Biochemist: The target is a DUF2513 domain-containing protein from Pseudomonas: MKRDWELVREILLDIEALDKGHHFFPHRIENHSSDSVSYHLHLLEQAGLVECADHRPLSGELVRIGKALTLTGHDLLDLIRDENLWVLKKAFLTEHLGGITIDALKTTMALYPSDSGASFNVSRHAQNDAVFN

The starting nanobody, numbered sequentially, is: QVQLQESGGGLVQAGGSLRLSCAASGSTSGIQEMGWYRQAPGKQRELVAHSADDGWTYYADSVKGRFTISRDNAKNTVYLQMNSLKPEDTAVYYCNAIALANENTLEDYWGQGTQVTVSS

Backbone model:
């Protein structure tokens, strides 16, 4: 399975929105297969972005379920939560690097701050556009 | 530690309607989802509809537009309104709850089942 950054964003948002003591189930995301959601949740747990728990079905294998974002998980979500900046970051990373990585997202944060913190002028000024050359 | 009691099953003619109810008792504070599965003879148990306590719902494709799940969180009760019933809806319908067993584990709890029979 390939990484789907829209699915990653959706999972992180859903886990952040959990009420105290509640859990994120892979079946909550209806427009993706449960196998795909479980794969992405597994990647997020391995990366230390999400803490997980178990769902024990009556006759099935244990299913990992989302419990909480880690501090690093919150930090990643903050880089991608704003829809307008997320569209810009995706377009830039796809065009320039052919894909998206966590390290690339952190780098572009310096160029595209969150809406809550700053106005960002997209004009090409040399002092403000060192990464773009 | 969660007990589920179904009611409302029975015999109905094709095109008819039934309403199933399921009341949860016991350690109900940890219930996060409730819903319905069904099992026809010789087949595997399949999901029909599920509801979370925040209003999220899911329906199997075979019942969309005909069945409606609703939930009364104050009563820990889930309902399944079944309209436009077909003979292929004939099955034992089981109430299901997904609830905390401990801090790190959720488990499925099941009712005893109620028979729904749709005559042609």
């Amino acid at each position: 399975m390939k990484r789907d950054w829209e699915l990653v964003r959706e999972i992180l948002l859903d886990i952040e929105a959990l009420d105290k003591g509640h859990h994120f189930f892979p079946h909550r995301i209806e427009n993706h297969s449960s196998d795909s959601v479980s794969y992405h949740l597994h990647l997020l747990e391995q990366a230390g972005l999400v803490e997980c728990a178990d769902h024990r079905p009556l006759s099935g294998e244990l299913v990992r379920i989302g419990k909480a974002l880690t501090l690093t998980g919150h930090d990643l979500l903050d880089l991608i939560r704003d829809e307008n900046l997320w569209v810009l970051k995706k377009a830039f990373l796809t065009e320039h690097l052919g894909g998206i990585t966590i390290d690339a997202l952190k780098t572009t944060m310096a160029l595209y701050p969150s809406d809550s913190g700053a106005s960002f002028n997209v004009s090409r000024h040399a002092q403000n556009d060192a990464v773009f050359n | 530690q969660v007990q589920l009691q179904e009611s409302g099953g029975g015999l109905v003619q094709a095109g008819g309607s039934l309403r199933l109810s399921c009341a949860a008792s016991g350690s109900t504070s940890g219930i996060q989802e409730m819903g319905w599965y069904r099992q026809a003879p010789g087949k595997q148990r399949e999901l029909v509809a599920h509801s979370a306590d925040d209003g999220w719902t899911y329906y199997a494709d075979s019942v969309k537009g005909r069945f409606t799940i609703s939930r009364d969180n104050a009563k820990n009760t889930v309902y399944l309104q079944m309209n436009s019933l077909k003979p292929e809806d004939t099955a034992v319908y089981y109430c299901n709850a997904i609830a905390l067993a401990n801090e790190n584990t959720l488990e499925d709890y099941w009712g005893q089942g109620t028979q729904v029979t749709v005559s042609s």

Structural biologist: Every structure and outcome here is a computational prediction, with no binding measurements behind it.

Biochemist: The first mutant is D108F. In CDR3, D108 hydrogen-bonds to target H55 and rests against P57. What happens?

Structural biologist: Predicted binding is far weaker, and no reliable complex emerges. Phenylalanine cannot make that hydrogen bond, and its ring may be too bulky.

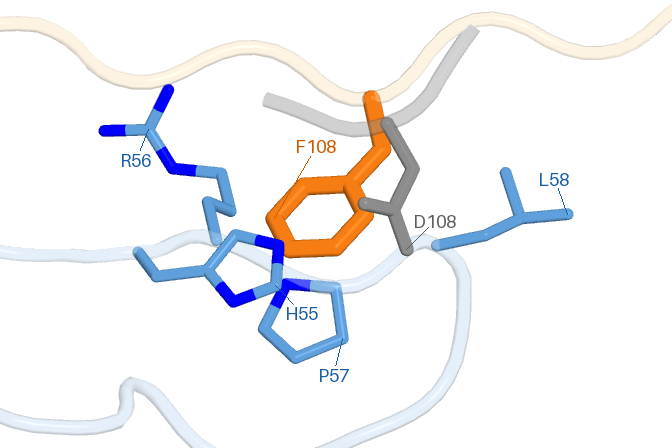
D108F overlaid on the starting pose near target H55 and P57, with the old side chain gray, the new one orange and target residues blue. In every panel, a dashed line is a polar contact in that particular model; the discussion ignores those that don't recur across predictions.

Biochemist: What about T105E, where the CDR3 threonine lies against target R56?

Structural biologist: It ranks worse. Glutamate keeps that contact and adds a salt bridge to R56. Binder E107 already pairs with that arginine, so another acid may offer little.

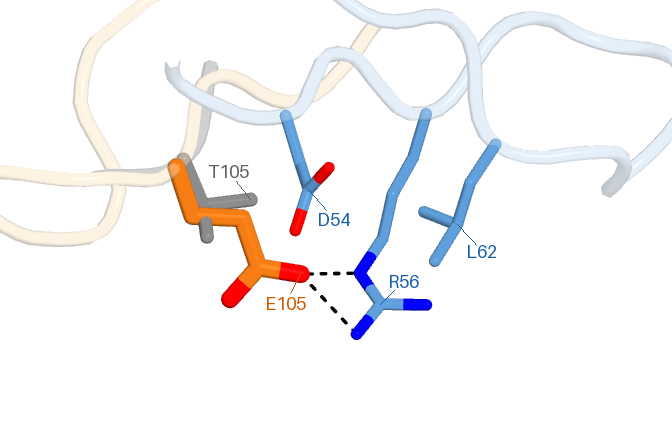
T105E beside target D54 and R56.

Biochemist: Next is W56L/L100T. W56 in CDR2 covers target H27 and R28 and hydrogen-bonds to E30, while L100 in CDR3 only grazes H23.

Structural biologist: The pair is predicted to bind far more weakly, with no dependable pose. Losing tryptophan's broad ring is a plausible cause, though the mutations aren't tested separately.

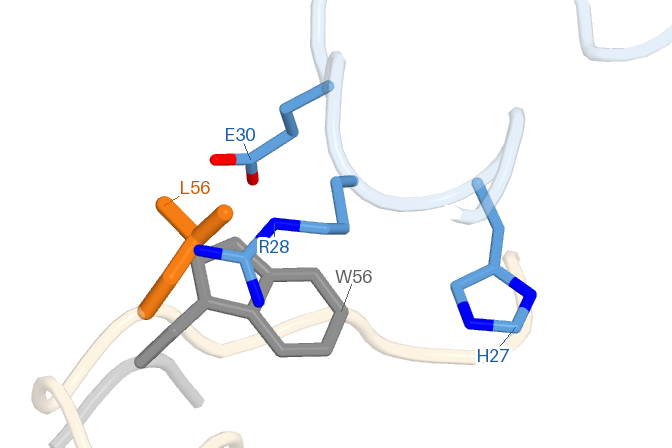
W56L with target H27, R28 and E30.

Biochemist: D54G/D108P replaces the CDR2 aspartate that pairs with target R28, along with the one bonded to H55.

Structural biologist: This ranks far worse, and its placement is uncertain. Both polar contacts become impossible, while glycine loosens a backbone and proline constrains one. Either mutation could be responsible.

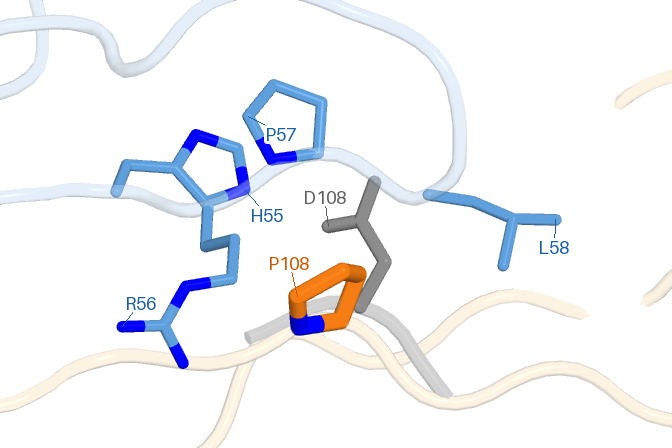
D108P overlaid on the starting pose near target H55 and P57.

Biochemist: How about D54Q/Y58R? That alters the same partner of target R28, plus a CDR2 tyrosine lying against E30.

Structural biologist: Predicted binding is stronger, making this the template. Binder Q54 just brushes target D19, R58 stays against E30, and binder E33 now leans on R28. Arginine may complement the acidic E30, and glutamine removes a negative charge near D19, but I can't divide the credit.

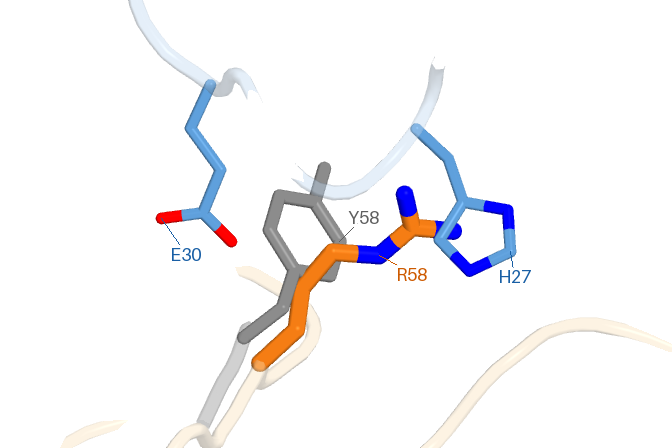
Y58R beside target H27 and E30.

Biochemist: Then comes E33Y/W56D. E33 in CDR1 hydrogen-bonds to target H27 and pairs with R28, and W56 lies across both.

Structural biologist: It ranks far worse. Y33 touches target H22 and F25 and bonds to the H23 backbone, and D56 forms a salt bridge with R28. However, binder Q32 loses its hydrogen bonds to H23. That disturbance or the missing tryptophan could outweigh the gains.

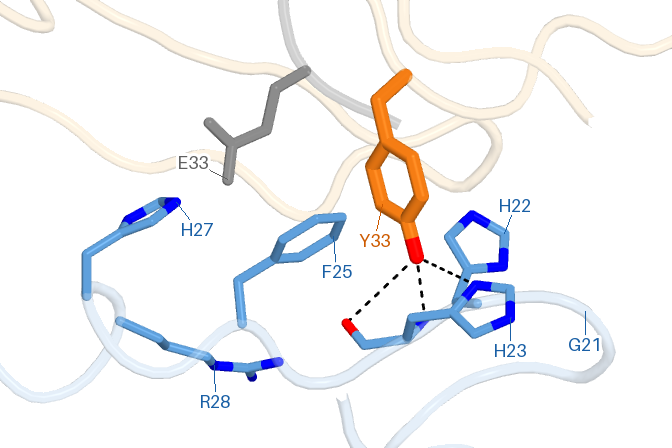
E33Y among target H22, H23, F25, H27 and R28.

Biochemist: What does D108S do to the contacts with target H55 and P57?

Structural biologist: Predicted binding is much weaker, with no trustworthy arrangement of the complex. Serine is polar, but probably lacks the reach or charge to stand in for aspartate.

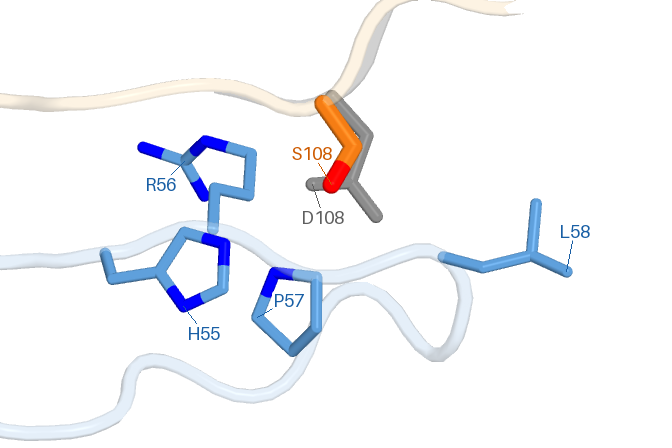
D108S near target H55 and P57.

Biochemist: In T57Q/T105N, one threonine sits in CDR2, skimming target E30, and the other rests on R56.

Structural biologist: That mutant ranks worse. Q57 still only skims E30, and N105 scarcely meets target D54 and R56. Binder R58 shifts from E30 to H27, and Q32 loosens its hold on H23. Poorer packing may be the cost, whichever mutation causes it.

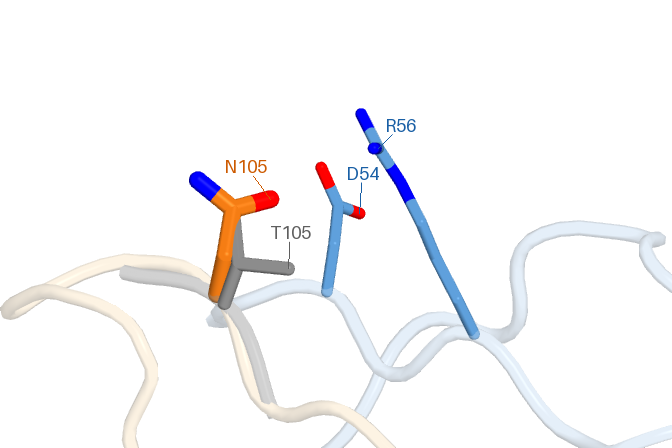
T105N beside target D54 and R56.

Biochemist: And Q32R/D108L? Q32 in CDR1 hydrogen-bonds to target G21, H23 and R28, and D108 to H55.

Structural biologist: It is predicted to bind much more weakly and finds no convincing pose. Leucine cannot bond to H55, and arginine may not fit glutamine's network, so both are suspects.

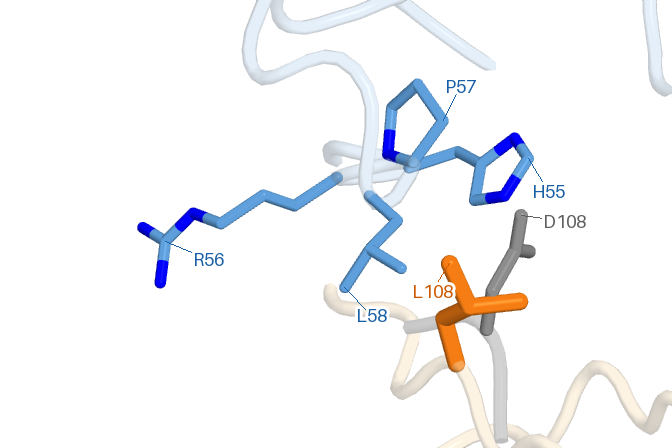
D108L overlaid on the template's pose near target H55 and P57.

Biochemist: T105L returns to the threonine against target R56.

Structural biologist: This ranks better and becomes the template. Leucine packs against both target D54 and R56. Charged side chains have nonpolar stems, and leucine probably covers these more fully than threonine does.

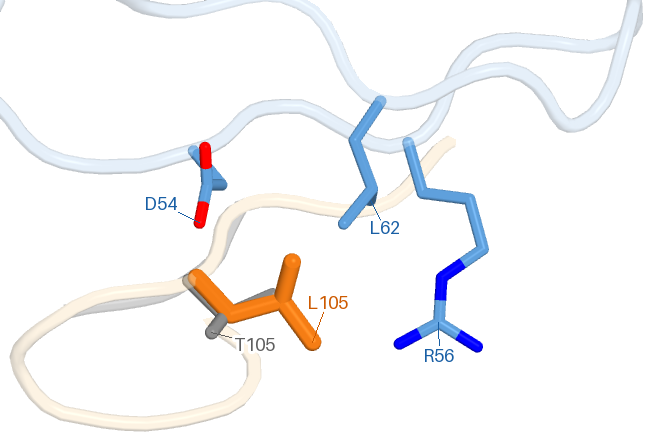
T105L with target D54, R56 and L62.

Biochemist: What about D108S on this template? The aspartate now bonds to the target L58 backbone, besides contacting H55 and P57.

Structural biologist: Predicted binding is weaker, though the drop is smaller than before. Serine makes only glancing contact with target H55, R56 and P57, which suggests it is too short to keep those hydrogen bonds.

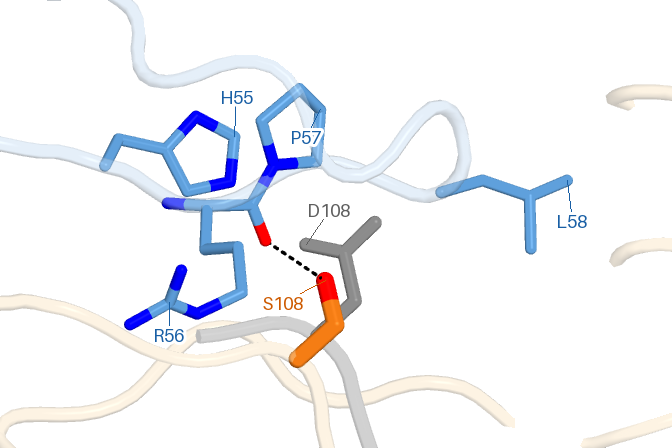
D108S with target H55, R56, P57 and L58.

Biochemist: D53Q changes a CDR2 aspartate that hydrogen-bonds to target H22 and sits near the like-charged D19.

Structural biologist: The ranking is about the same, so D53 stays. Glutamine lies against D19 and H22 without the hydrogen bond. Relief from repulsion may offset that loss.

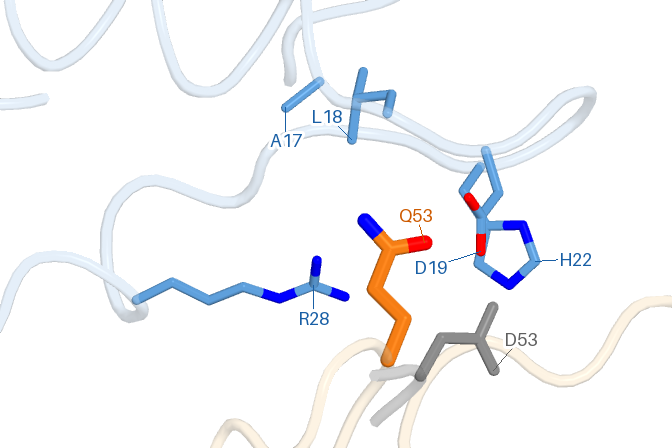
D53Q near target D19, H22 and R28.

Biochemist: Now L106F. This CDR3 leucine nestles among target H23, F25, H55 and I65, and its backbone bonds to those of D54 and R56.

Structural biologist: Predicted binding is essentially unchanged, and leucine is kept. Phenylalanine preserves all those contacts, while binder Q32 reaches F25 and D53 pairs with R28. The site seems to accept either hydrophobic side chain.

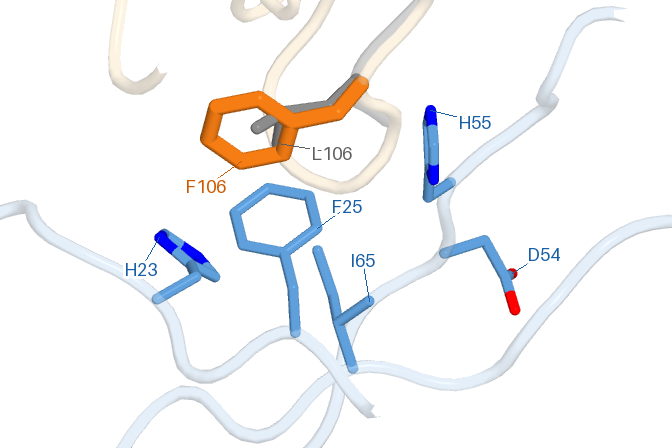
L106F among target H23, F25, H55 and I65.

Biochemist: And D53N, at the aspartate between target D19 and H22?

Structural biologist: It ranks level with the template and isn't adopted. Asparagine hydrogen-bonds to D19 and still touches H22, apparently exchanging one bonding partner for another.

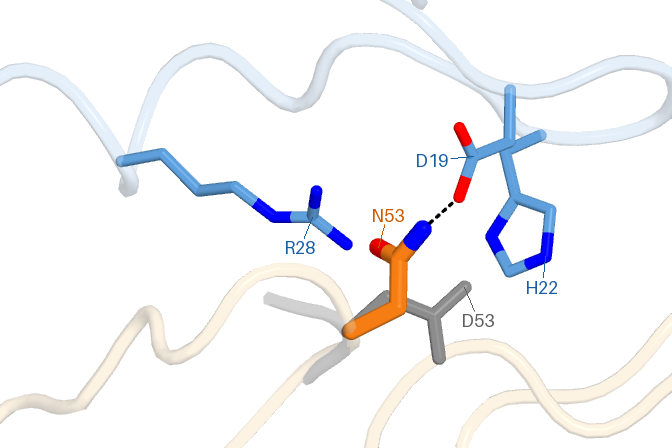
D53N near target D19 and H22.

Biochemist: L105I swaps the leucine on target D54 and R56 for its isomer.

Structural biologist: The mutant is predicted to bind more weakly. Isoleucine retains R56 but loses D54. Like threonine, it branches next to the backbone, so shape seems to matter as well as hydrophobicity.

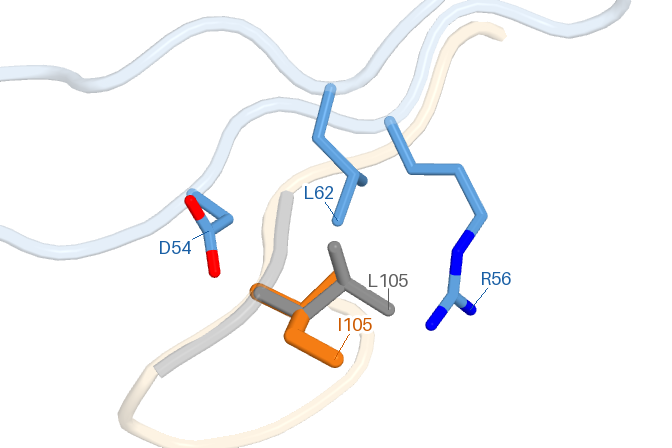
L105I beside target D54 and R56.

Biochemist: What if that leucine on target D54 and R56 becomes proline, in L105P?

Structural biologist: It ranks far worse, without a credible docked structure. The flanking binder residues N104 and L106 pair with the target's backbone, and proline probably distorts that stretch.

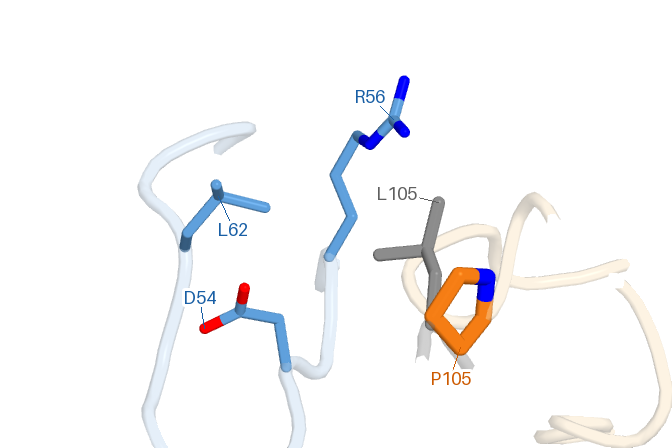
L105P overlaid on the template's pose near target D54 and R56.

Biochemist: I98D/N104L alters CDR3. I98 sits against target F25 and H55, while N104 bonds to K67 and, through its backbone, to D54.

Structural biologist: Predicted binding is far weaker, and the pose is unresolved. Aspartate would put a charge against an aromatic surface, and leucine cannot bond to K67. Either could explain it.

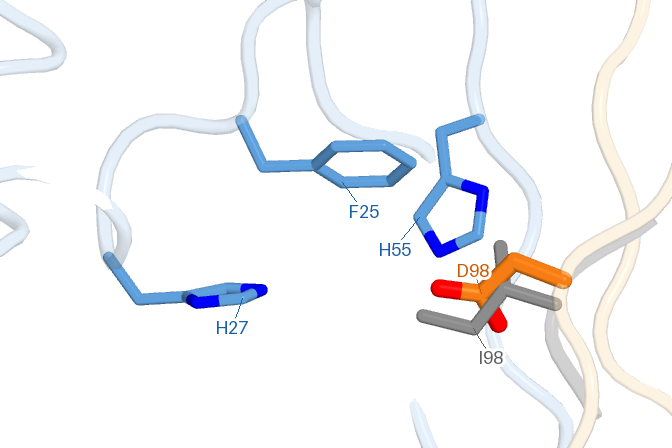
I98D with target F25, H27 and H55.

Biochemist: What does E33L do, replacing the glutamate that engages target H27 and R28?

Structural biologist: Predicted binding is stronger, and this becomes the template. Leucine packs against target F25, binder H50 takes up hydrogen bonding to H27, and Q54 settles against D19 and H22. Some packing by Q32 and D108 is lost. A compact hydrophobe beside F25 seems worth more than the exposed salt bridge.

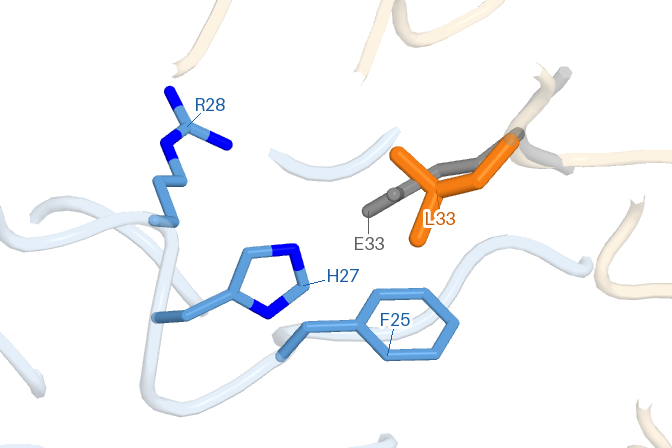
E33L with target F25, H27 and R28.

Biochemist: Which design comes out best overall?

Structural biologist: That one, carrying E33L/D54Q/Y58R/T105L. It ranks far better than the start, and its interface is predicted with confidence. Its sequence is: QVQLQESGGGLVQAGGSLRLSCAASGSTSGIQLMGWYRQAPGKQRELVAHSADQGWTRYADSVKGRFTISRDNAKNTVYLQMNSLKPEDTAVYYCNAIALANENLLEDYWGQGTQVTVSS

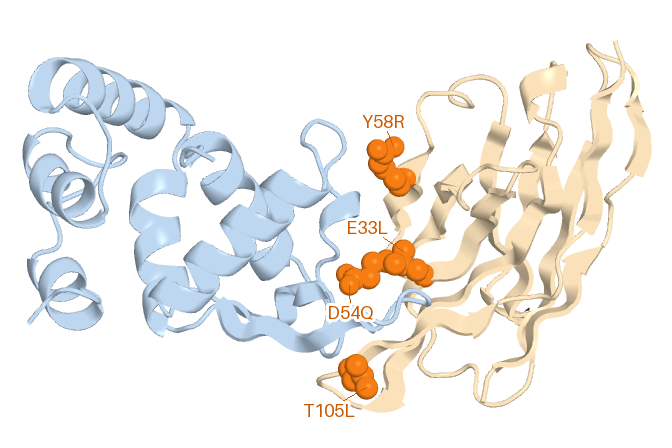
The final complex, with the target pale blue, the binder pale orange and side chains differing from the start as orange spheres.

Biochemist: So what does this target want from a binder?

Structural biologist: The predictions favor a CDR3 whose backbone at 104 and 106 pairs with target D54 and R56, with leucine between them at 105. Binder L33, I98 and either leucine or phenylalanine at 106 give hydrophobic cover around target F25.

They also favor aspartate at binder 108, bonded to target H55. The best design keeps Q32 against target G21 to H23, W56 over H27 and R28, and N104 bonded to K67, although these were only changed in pairs. Likewise, binder Q54 by target D19 and R58 by E30 are supported only together. Binder 53 tolerates aspartate, asparagine or glutamine.

The predictions argue against replacing D108, and against proline, glutamate or isoleucine at 105. A new salt bridge is no guarantee of tighter predicted binding here, where close packing and well-placed hydrogen bonds appear to count for more.